A lysine on a strand near the target's C-terminus stood out in a site otherwise rich in alanine, glycine, valine and threonine. The target was the Cys-tRNA(Pro)/Cys-tRNA(Cys) deacylase from Pseudomonadota, and the binder was a 63-residue minibinder with two helices joined by a loop. All structures and changes in binding described here were computed, not measured.

Target sequence: MAATRGTDQLTRAGVAFTLHPYNYDPGAEKIGMAAAEALGLDPHLALKCLMVQVDGRPACCVIPSDASLSMKKVAAAFGAKQAAMMLPAKAEKLTGYHTGGISPFGQRKAVPVALEVTVSTAEKVWINAGQRGLLLGIAPGDALTVSGGKAAALIA

Starting binder: SEEDEKEARAYGLAAIIDFRLFLRAVRKIAGGDPFFSPKDAIRHFRNFLDEFRLFLKAWKKRR

Backbone model:
């Protein structure tokens, strides 16, 4: 079993999860959609982890690969006036992960996490485990518990 | 409008989920689970309150 800071966090928390390796395509236009296709997953349940800044503070949004963030809703979710995408280099430095492999779990520094509400009632979601080419499958409630996150409206 | 109603429903669902997380944290603490602390329960309750306020705001706007 591959070990990342993200899988280590889940293991320490005692929550059930599964690991799903796939062939990472660095040339894909939509990395999250490509991962879903490679694994034969519903792209709505294969989630992407997007780092944002909310009034200059870092936060983490986890949403369906087939969806886009609403910056208005993101700002509201974190009690901020404005939100913007975090630059890839800053996201890598802050999280300790590489772009395309960013997980909400095991980040170098803890940040507020929000999971898109419309998938928070699903039986299972797939989220990057903290390395390119590896997703983990987990119950959304367990993901929220371990990340210390909230369910929130985040998508356009 | 339909968009305003959809928004209100999303905030309502988020509030429900965050409240369930609060209740789960309280049950785990009461059951002696060392992974959960009062800080976890408080965080989930605050998240519920924040989402509930968004729900109330969106609910009023839908009319």
């Amino acid at each position: 079993m591959a070990a990342t800071r993200g899988t280590d966090q889940l293991t320490r928390a005692g929550v059930a999860f599964t690991l799903h390796p796939y062939n990472y395509d660095p040339g894909a236009e939509k990395i999250g959609m490509a991962a879903a296709e490679a694994l034969g997953l519903d792209p709505h349940l294969a989630l992407k982890c997007l780092m944002v800044q909310v009034d200059g503070r870092p936060a983490c949004c986890v949403i369906p690969s087939d969806a886009s963030l609403s910056m208005k809703k993101v700002a509201a979710a974190f009690g901020a006036k404005q939100a913007a995408m975090m630059l890839p280099a800053k996201a890598e430095k802050l999280t300790g992960y590489h772009t395309g492999g960013i997980s909400p779990f095991g980040q170098r520094k803890a940040v507020p996490v929000a999971l898109e509400v419309t998938v928070s009632t699903a039986e299972k979601v797939w989220i990057n485990a903290g390395q390119r080419g590896l997703l983990l499958g987990i119950a959304p409630g367990d993901a929220l518990t371990v990340s210390g996150g909230k369910a929130a409206a985040l998508i356009a | 409008s339909e968009e305003d109603e959809k928004e209100a429903r999303a905030y309502g669902l988020a509030a429900i989920i965050d409240f369930r997380l609060f209740l789960r944290a309280v049950r785990k603490i009461a059951g002696g689970d060392p992974f959960f602390s009062p800080k976890d329960a408080i965080r989930h309750f605050r998240n519920f309150l924040d989402e509930f306020r968004l729900f109330l705001k969106a609910w009023k706007k839908r009319r």

That lysine, K150, met the binder's D18, N47 and E51, forming a salt bridge with E51. The binder's first helix ran across the target's V117, A151 and L144, its loop touched A13 and T145, and its second helix reached G148 and A76. Each variant was compared with the template, the best design up to that point, and every change was made in the binder.

The first variant, L13→W, replaced a first-helix leucine that lay against the target's V117 and T121. Predicted binding was greatly reduced. The model could not place this binder with confidence, so no new contacts could be read. The rigid indole was probably too bulky for the space the leucine had filled.

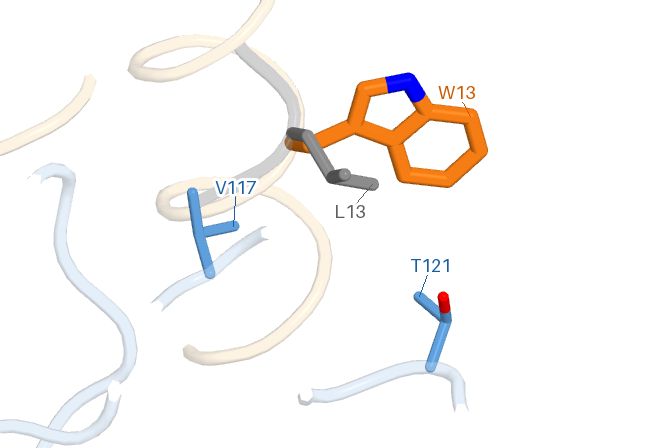
L13→W beside the target's V117 and T121, with the old side chain in gray, the new one in orange and target residues in blue. Here and below, any dashes link polar atoms that lie close in one sampled model; the discussion ignores those that don't recur across predictions.

Farther along that helix, R24→K changed an arginine that made a salt bridge with the target's D142 and a hydrogen bond with T145. This was predicted to improve binding, and the variant became the template. Lysine kept the positive charge and both interactions, so the contacts did not explain the gain.

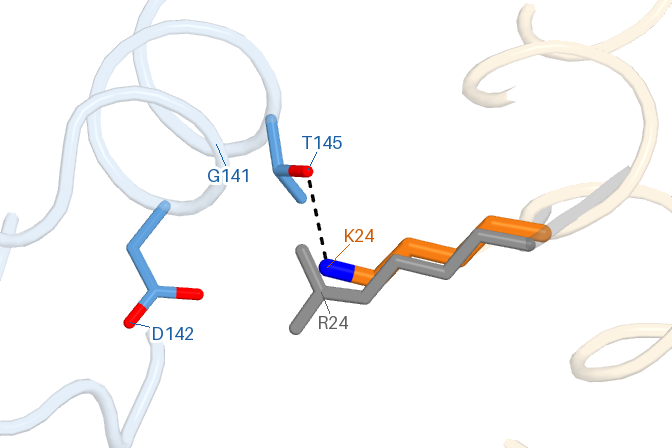
R24→K with the target's G141, D142 and T145.

A10→L lengthened a first-helix side chain that had only grazed the target's V117 and A153. The variant was more likely to bind, by the model, and the change was carried forward. Leucine sat firmly against V117, although the binder's A14 lost its contact with the target's A151. The longer side chain presumably filled a gap that alanine's methyl group could hardly span.

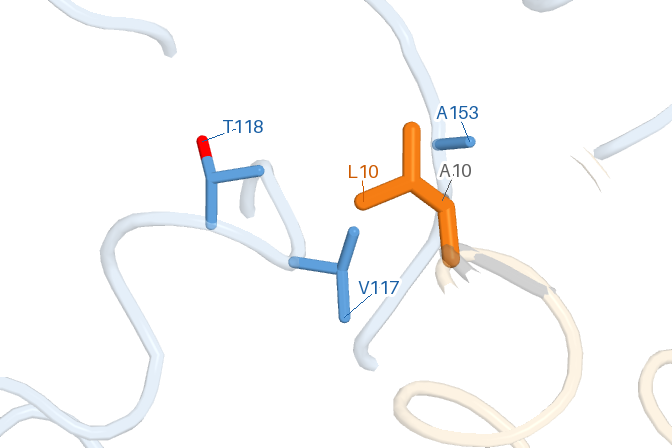
A10→L with the target's V117, T118 and A153.

V26→I added a carbon to a first-helix residue that had no lasting contact with the target. Predicted binding was essentially unchanged, and valine stayed. Isoleucine did not reach the target either, as might be expected of so conservative a swap outside the interface. The contact between the binder's A14 and the target's A151 returned without evident benefit.

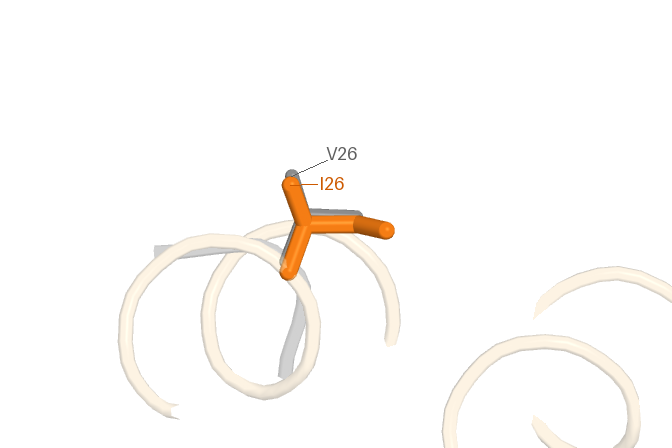
V26→I, with no target residue close enough to be drawn.

On the second helix, R43→V replaced an arginine that lay against the target's G148 and hydrogen-bonded to its backbone. The change was predicted to impair binding and was dropped. Valine only brushed G148, and added contacts from the binder's H44 to G148 and A14 to A151 did not compensate. Glycine leaves its backbone exposed, which probably suited a long hydrogen-bond donor better than a short hydrocarbon.

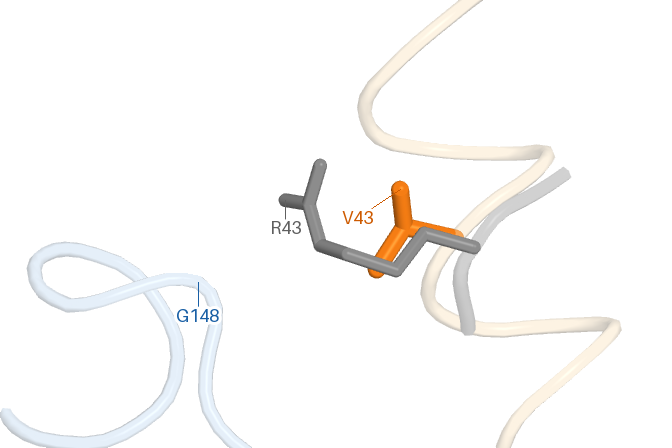
R43→V with the target's G148.

A8→V enlarged an alanine early in the first helix that made no consistent contact with the target. By the model, the variant was about as likely to bind as the template, which was retained. Valine also stayed clear of the target, so its extra bulk apparently had nothing there to grip or obstruct.

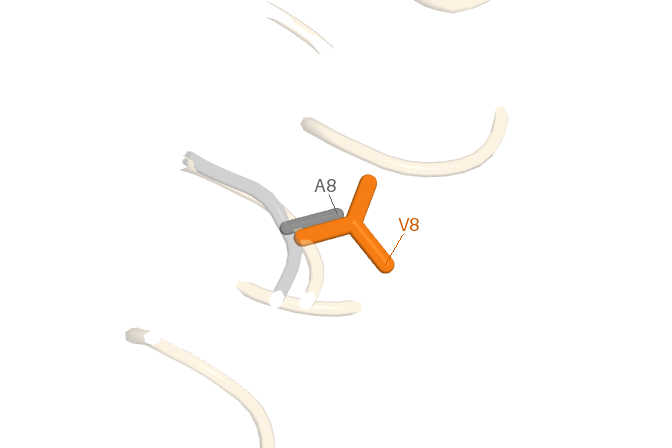
A8→V, with no target residue within drawing range.

D18→T changed a first-helix aspartate that rested against the target's K150 and A151 and hydrogen-bonded to the backbone of A151. Predicted binding was reduced, and aspartate was kept. Threonine made only glancing contact with those residues and lost the hydrogen bond. The binder's K24 also lost its salt bridge with D142, and its E51 lost both packing and salt bridge with K150. A carboxylate is well suited to accepting a hydrogen bond from a strand's backbone, and that anchor may have held both helices in position.

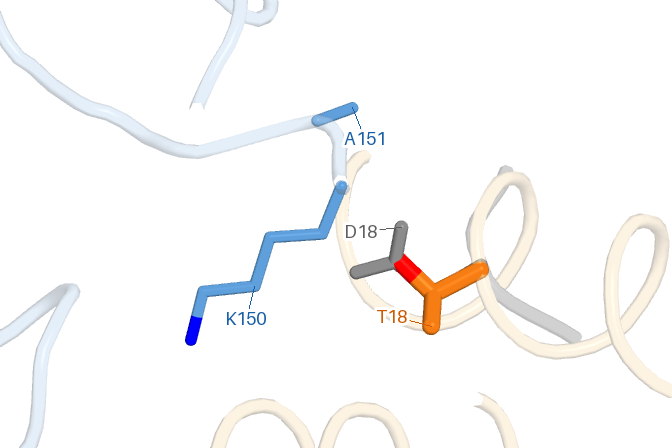
D18→T with the target's K150 and A151.

L54→A shortened a second-helix leucine that leaned on the target's A76. The model made this variant much less likely to bind, and it was set aside. Alanine no longer reached the target. The binder's Y11 also came away from A153, and its E51 stopped packing against K150 and A152. Losses on both helices suggested that the leucine helped seat this whole end of the binder.

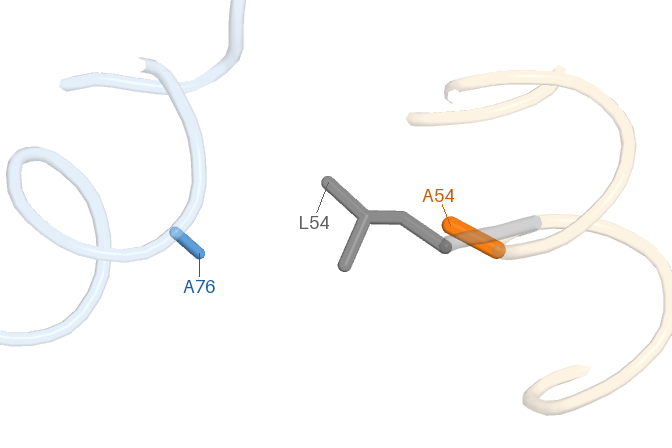
L54→A with the target's A76.

D18→W put a large aromatic residue in place of the aspartate that met the target's K150 and bonded to the A151 backbone. This was predicted to impair binding severely, and the template stood. No reliable arrangement of the complex emerged. Tryptophan lacked the carboxylate, as threonine had, and probably also crowded the target's strand.

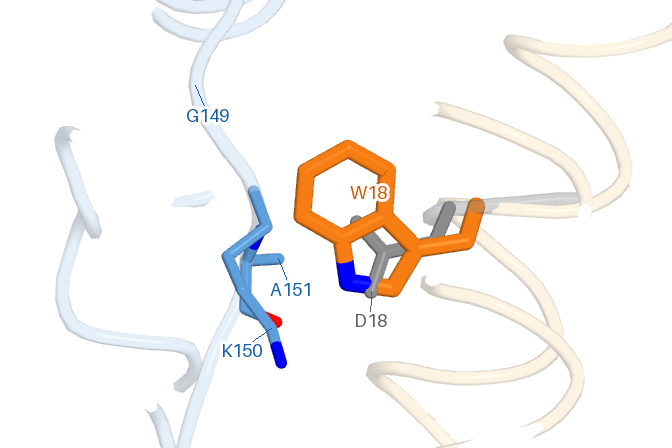
D18→W laid onto the template's pose, with the target's G149, K150 and A151.

K24→N removed the charge from the lysine that paired with the target's D142 and hydrogen-bonded to T145. There was no clear difference in predicted binding, so lysine remained. The shorter asparagine made neither interaction and merely skimmed T145. These polar contacts therefore seemed dispensable, perhaps because water competed for them. Lysine's earlier advantage may have owed more to removing arginine than to any bond lysine made.

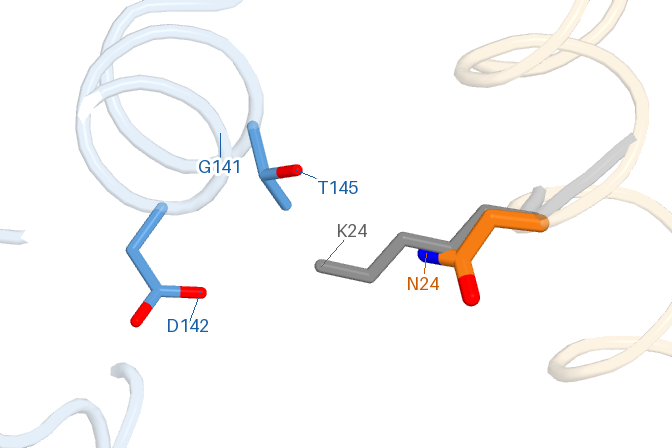
K24→N with the target's G141, D142 and T145.

A14→M introduced a long, flexible side chain where a first-helix alanine sat against the target's V117. Predicted binding fell sharply, and the change was discarded. The model found no dependable docking for the variant. The helix probably approached the target so closely here that even a pliable methionine had nowhere to go.

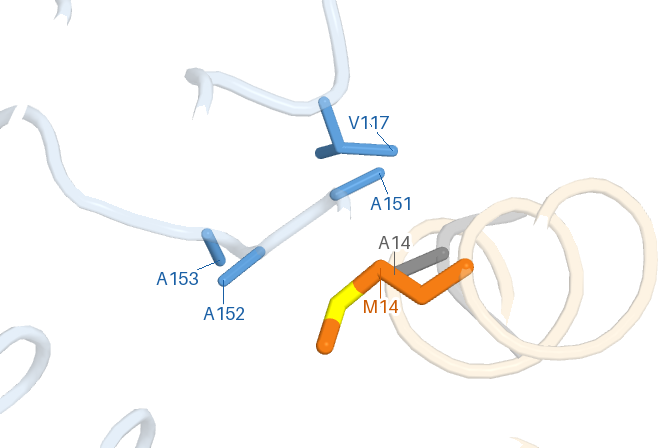
A14→M with the target's V117, A151, A152 and A153.

R43→I exchanged the arginine bonded to the target's G148 backbone for a branched hydrophobic residue. The variant was less likely to bind, by the model, and arginine stayed. As with valine, the new side chain scarcely reached G148, while the binder's H44 gained contact with G148 and its A14 with A151. An extra carbon could not supply a hydrogen bond, which strengthened the inference that arginine's reach and polar tip mattered.

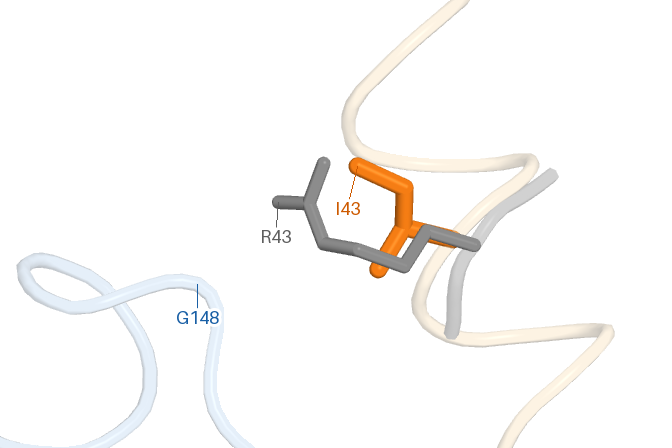
R43→I with the target's G148.

I17→N placed an amide where a first-helix isoleucine rested on the target's A151. A large loss of binding was predicted, and the template was left as it was. The variant's position on the target was too uncertain to interpret. With the target's V117 and L144 nearby, asparagine would probably have removed hydrophobic packing while burying a polar group with few partners.

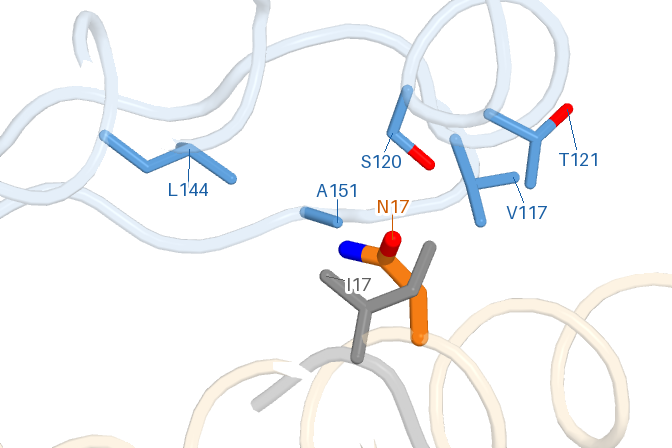
I17→N with the target's V117, S120, T121, L144 and A151.

L10→N made a similar exchange at the leucine that lay against the target's V117. Predicted binding stayed about level, and leucine was retained. Asparagine still packed against V117, and the binder's A14 regained contact with A151. Since leucine and asparagine both branch at the same carbon, reach and shape seemed to matter more here than hydrophobicity.

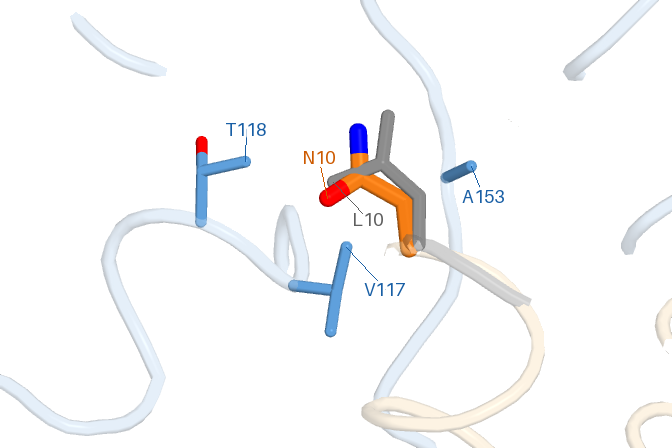
L10→N with the target's V117, T118 and A153.

D18→S substituted a small hydroxyl side chain for the aspartate beside the target's K150 and A151. This was predicted to impair binding, so it was not adopted. Serine held no stable contact with the target. The binder's F35 gained contact with T145, but its A14 left V117, its K24 lost the salt bridge with D142, and its E51 no longer packed against K150. Serine, threonine and tryptophan had all fallen short, suggesting that the position needed aspartate's particular length and charge.

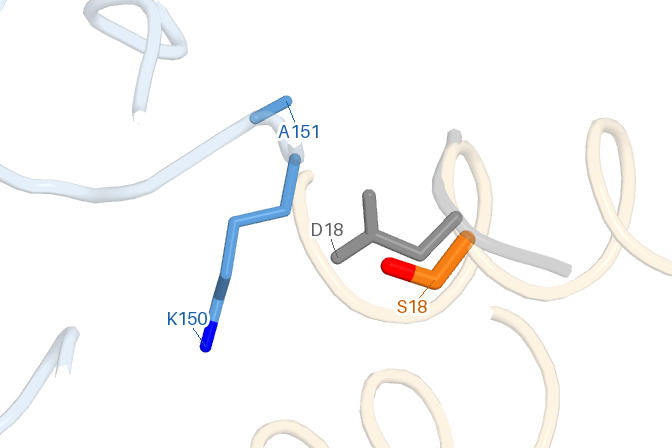
D18→S with the target's K150 and A151.

L10→G removed the side chain that covered the target's V117. By the model, the variant was far less likely to bind, and it was rejected. Glycine made only slight contact with V117, and the binder's E51 lost its packing against A152. Reopening the gap that leucine or asparagine could fill probably contributed, as may glycine's tendency to loosen a helix.

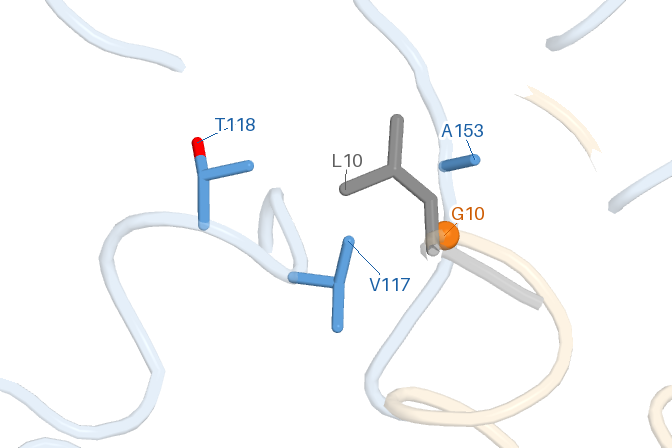
L10→G with the target's V117, T118 and A153.

In the binder's loop, F35→Y added a hydroxyl to a ring that lay on the target's A13. The change left predicted binding much the same and was not carried forward. Tyrosine kept the contact with A13. The shared ring apparently did the work, with the hydroxyl neither helping nor interfering.

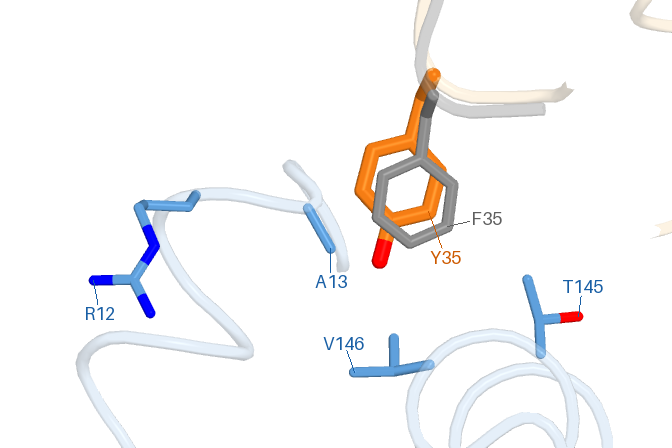
F35→Y with the target's R12, A13, T145 and V146.

H44→N replaced a second-helix histidine that lightly touched the target's G149. Predicted binding was improved, and this variant became the template. Asparagine made no persistent contact with the target, while the binder's A14 again met A151. That contact had also returned in neutral and poorer variants, so it did not explain the gain. The smaller side chain may have let the binder settle more easily, but this remained conjecture.

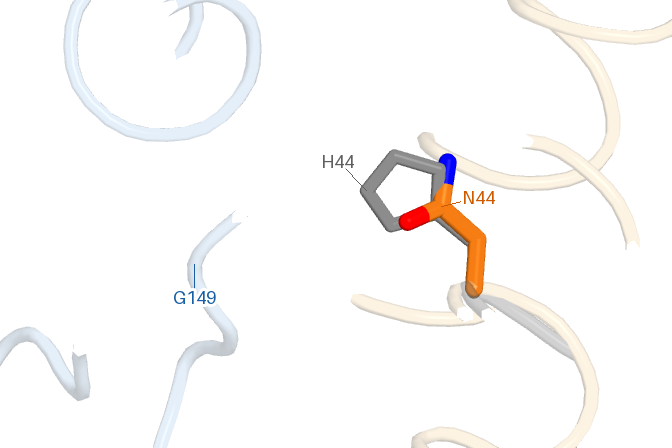
H44→N with the target's G149.

That variant was the best overall and carried R24→K, A10→L and H44→N. By the model, it was much more likely to bind than the starting design, and its interface was predicted with confidence.

Final binder: SEEDEKEARLYGLAAIIDFRLFLKAVRKIAGGDPFFSPKDAIRNFRNFLDEFRLFLKAWKKRR

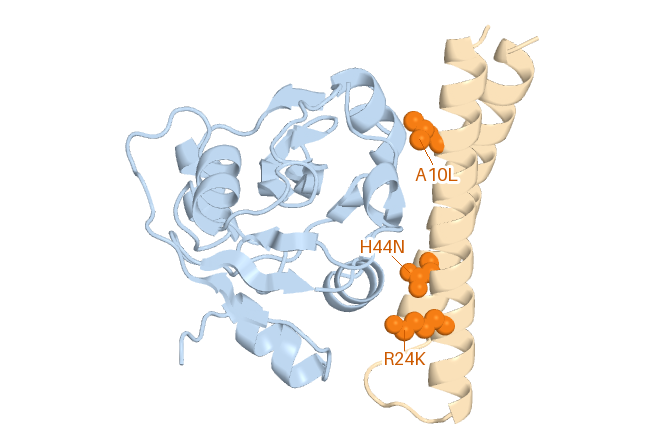
The whole final complex, with the target in pale blue, the binder in pale orange and the side chains that differ from the start as orange spheres.

The predictions favored a closely fitted first helix over the target's V117, T121 and A151. On the binder, that meant leucine at 13, a small alanine at 14, hydrophobic isoleucine at 17, and a side chain at 10 long enough to reach V117, whether leucine or asparagine. They also favored polar contacts with the target's backbone, from aspartate at 18 to A151 and arginine at 43 to G148, with leucine at 54 supporting the second helix against A76.

Elsewhere on the binder, lysine was preferred to arginine at 24, though asparagine did about as well, and asparagine was preferred to histidine at 44. Either phenylalanine or tyrosine suited 35, and modest changes at 8 and 26 made little difference. The binder's Y11, L21, F36, N47 and E51 contacted the target but were never varied, so their importance remained untested. The changes to avoid, according to the predictions, were added bulk at 13, 14 or 18, a polar residue at 17, a small hydroxyl residue at 18, a branched hydrocarbon at 43, and cutting back the side chain at 10 or 54.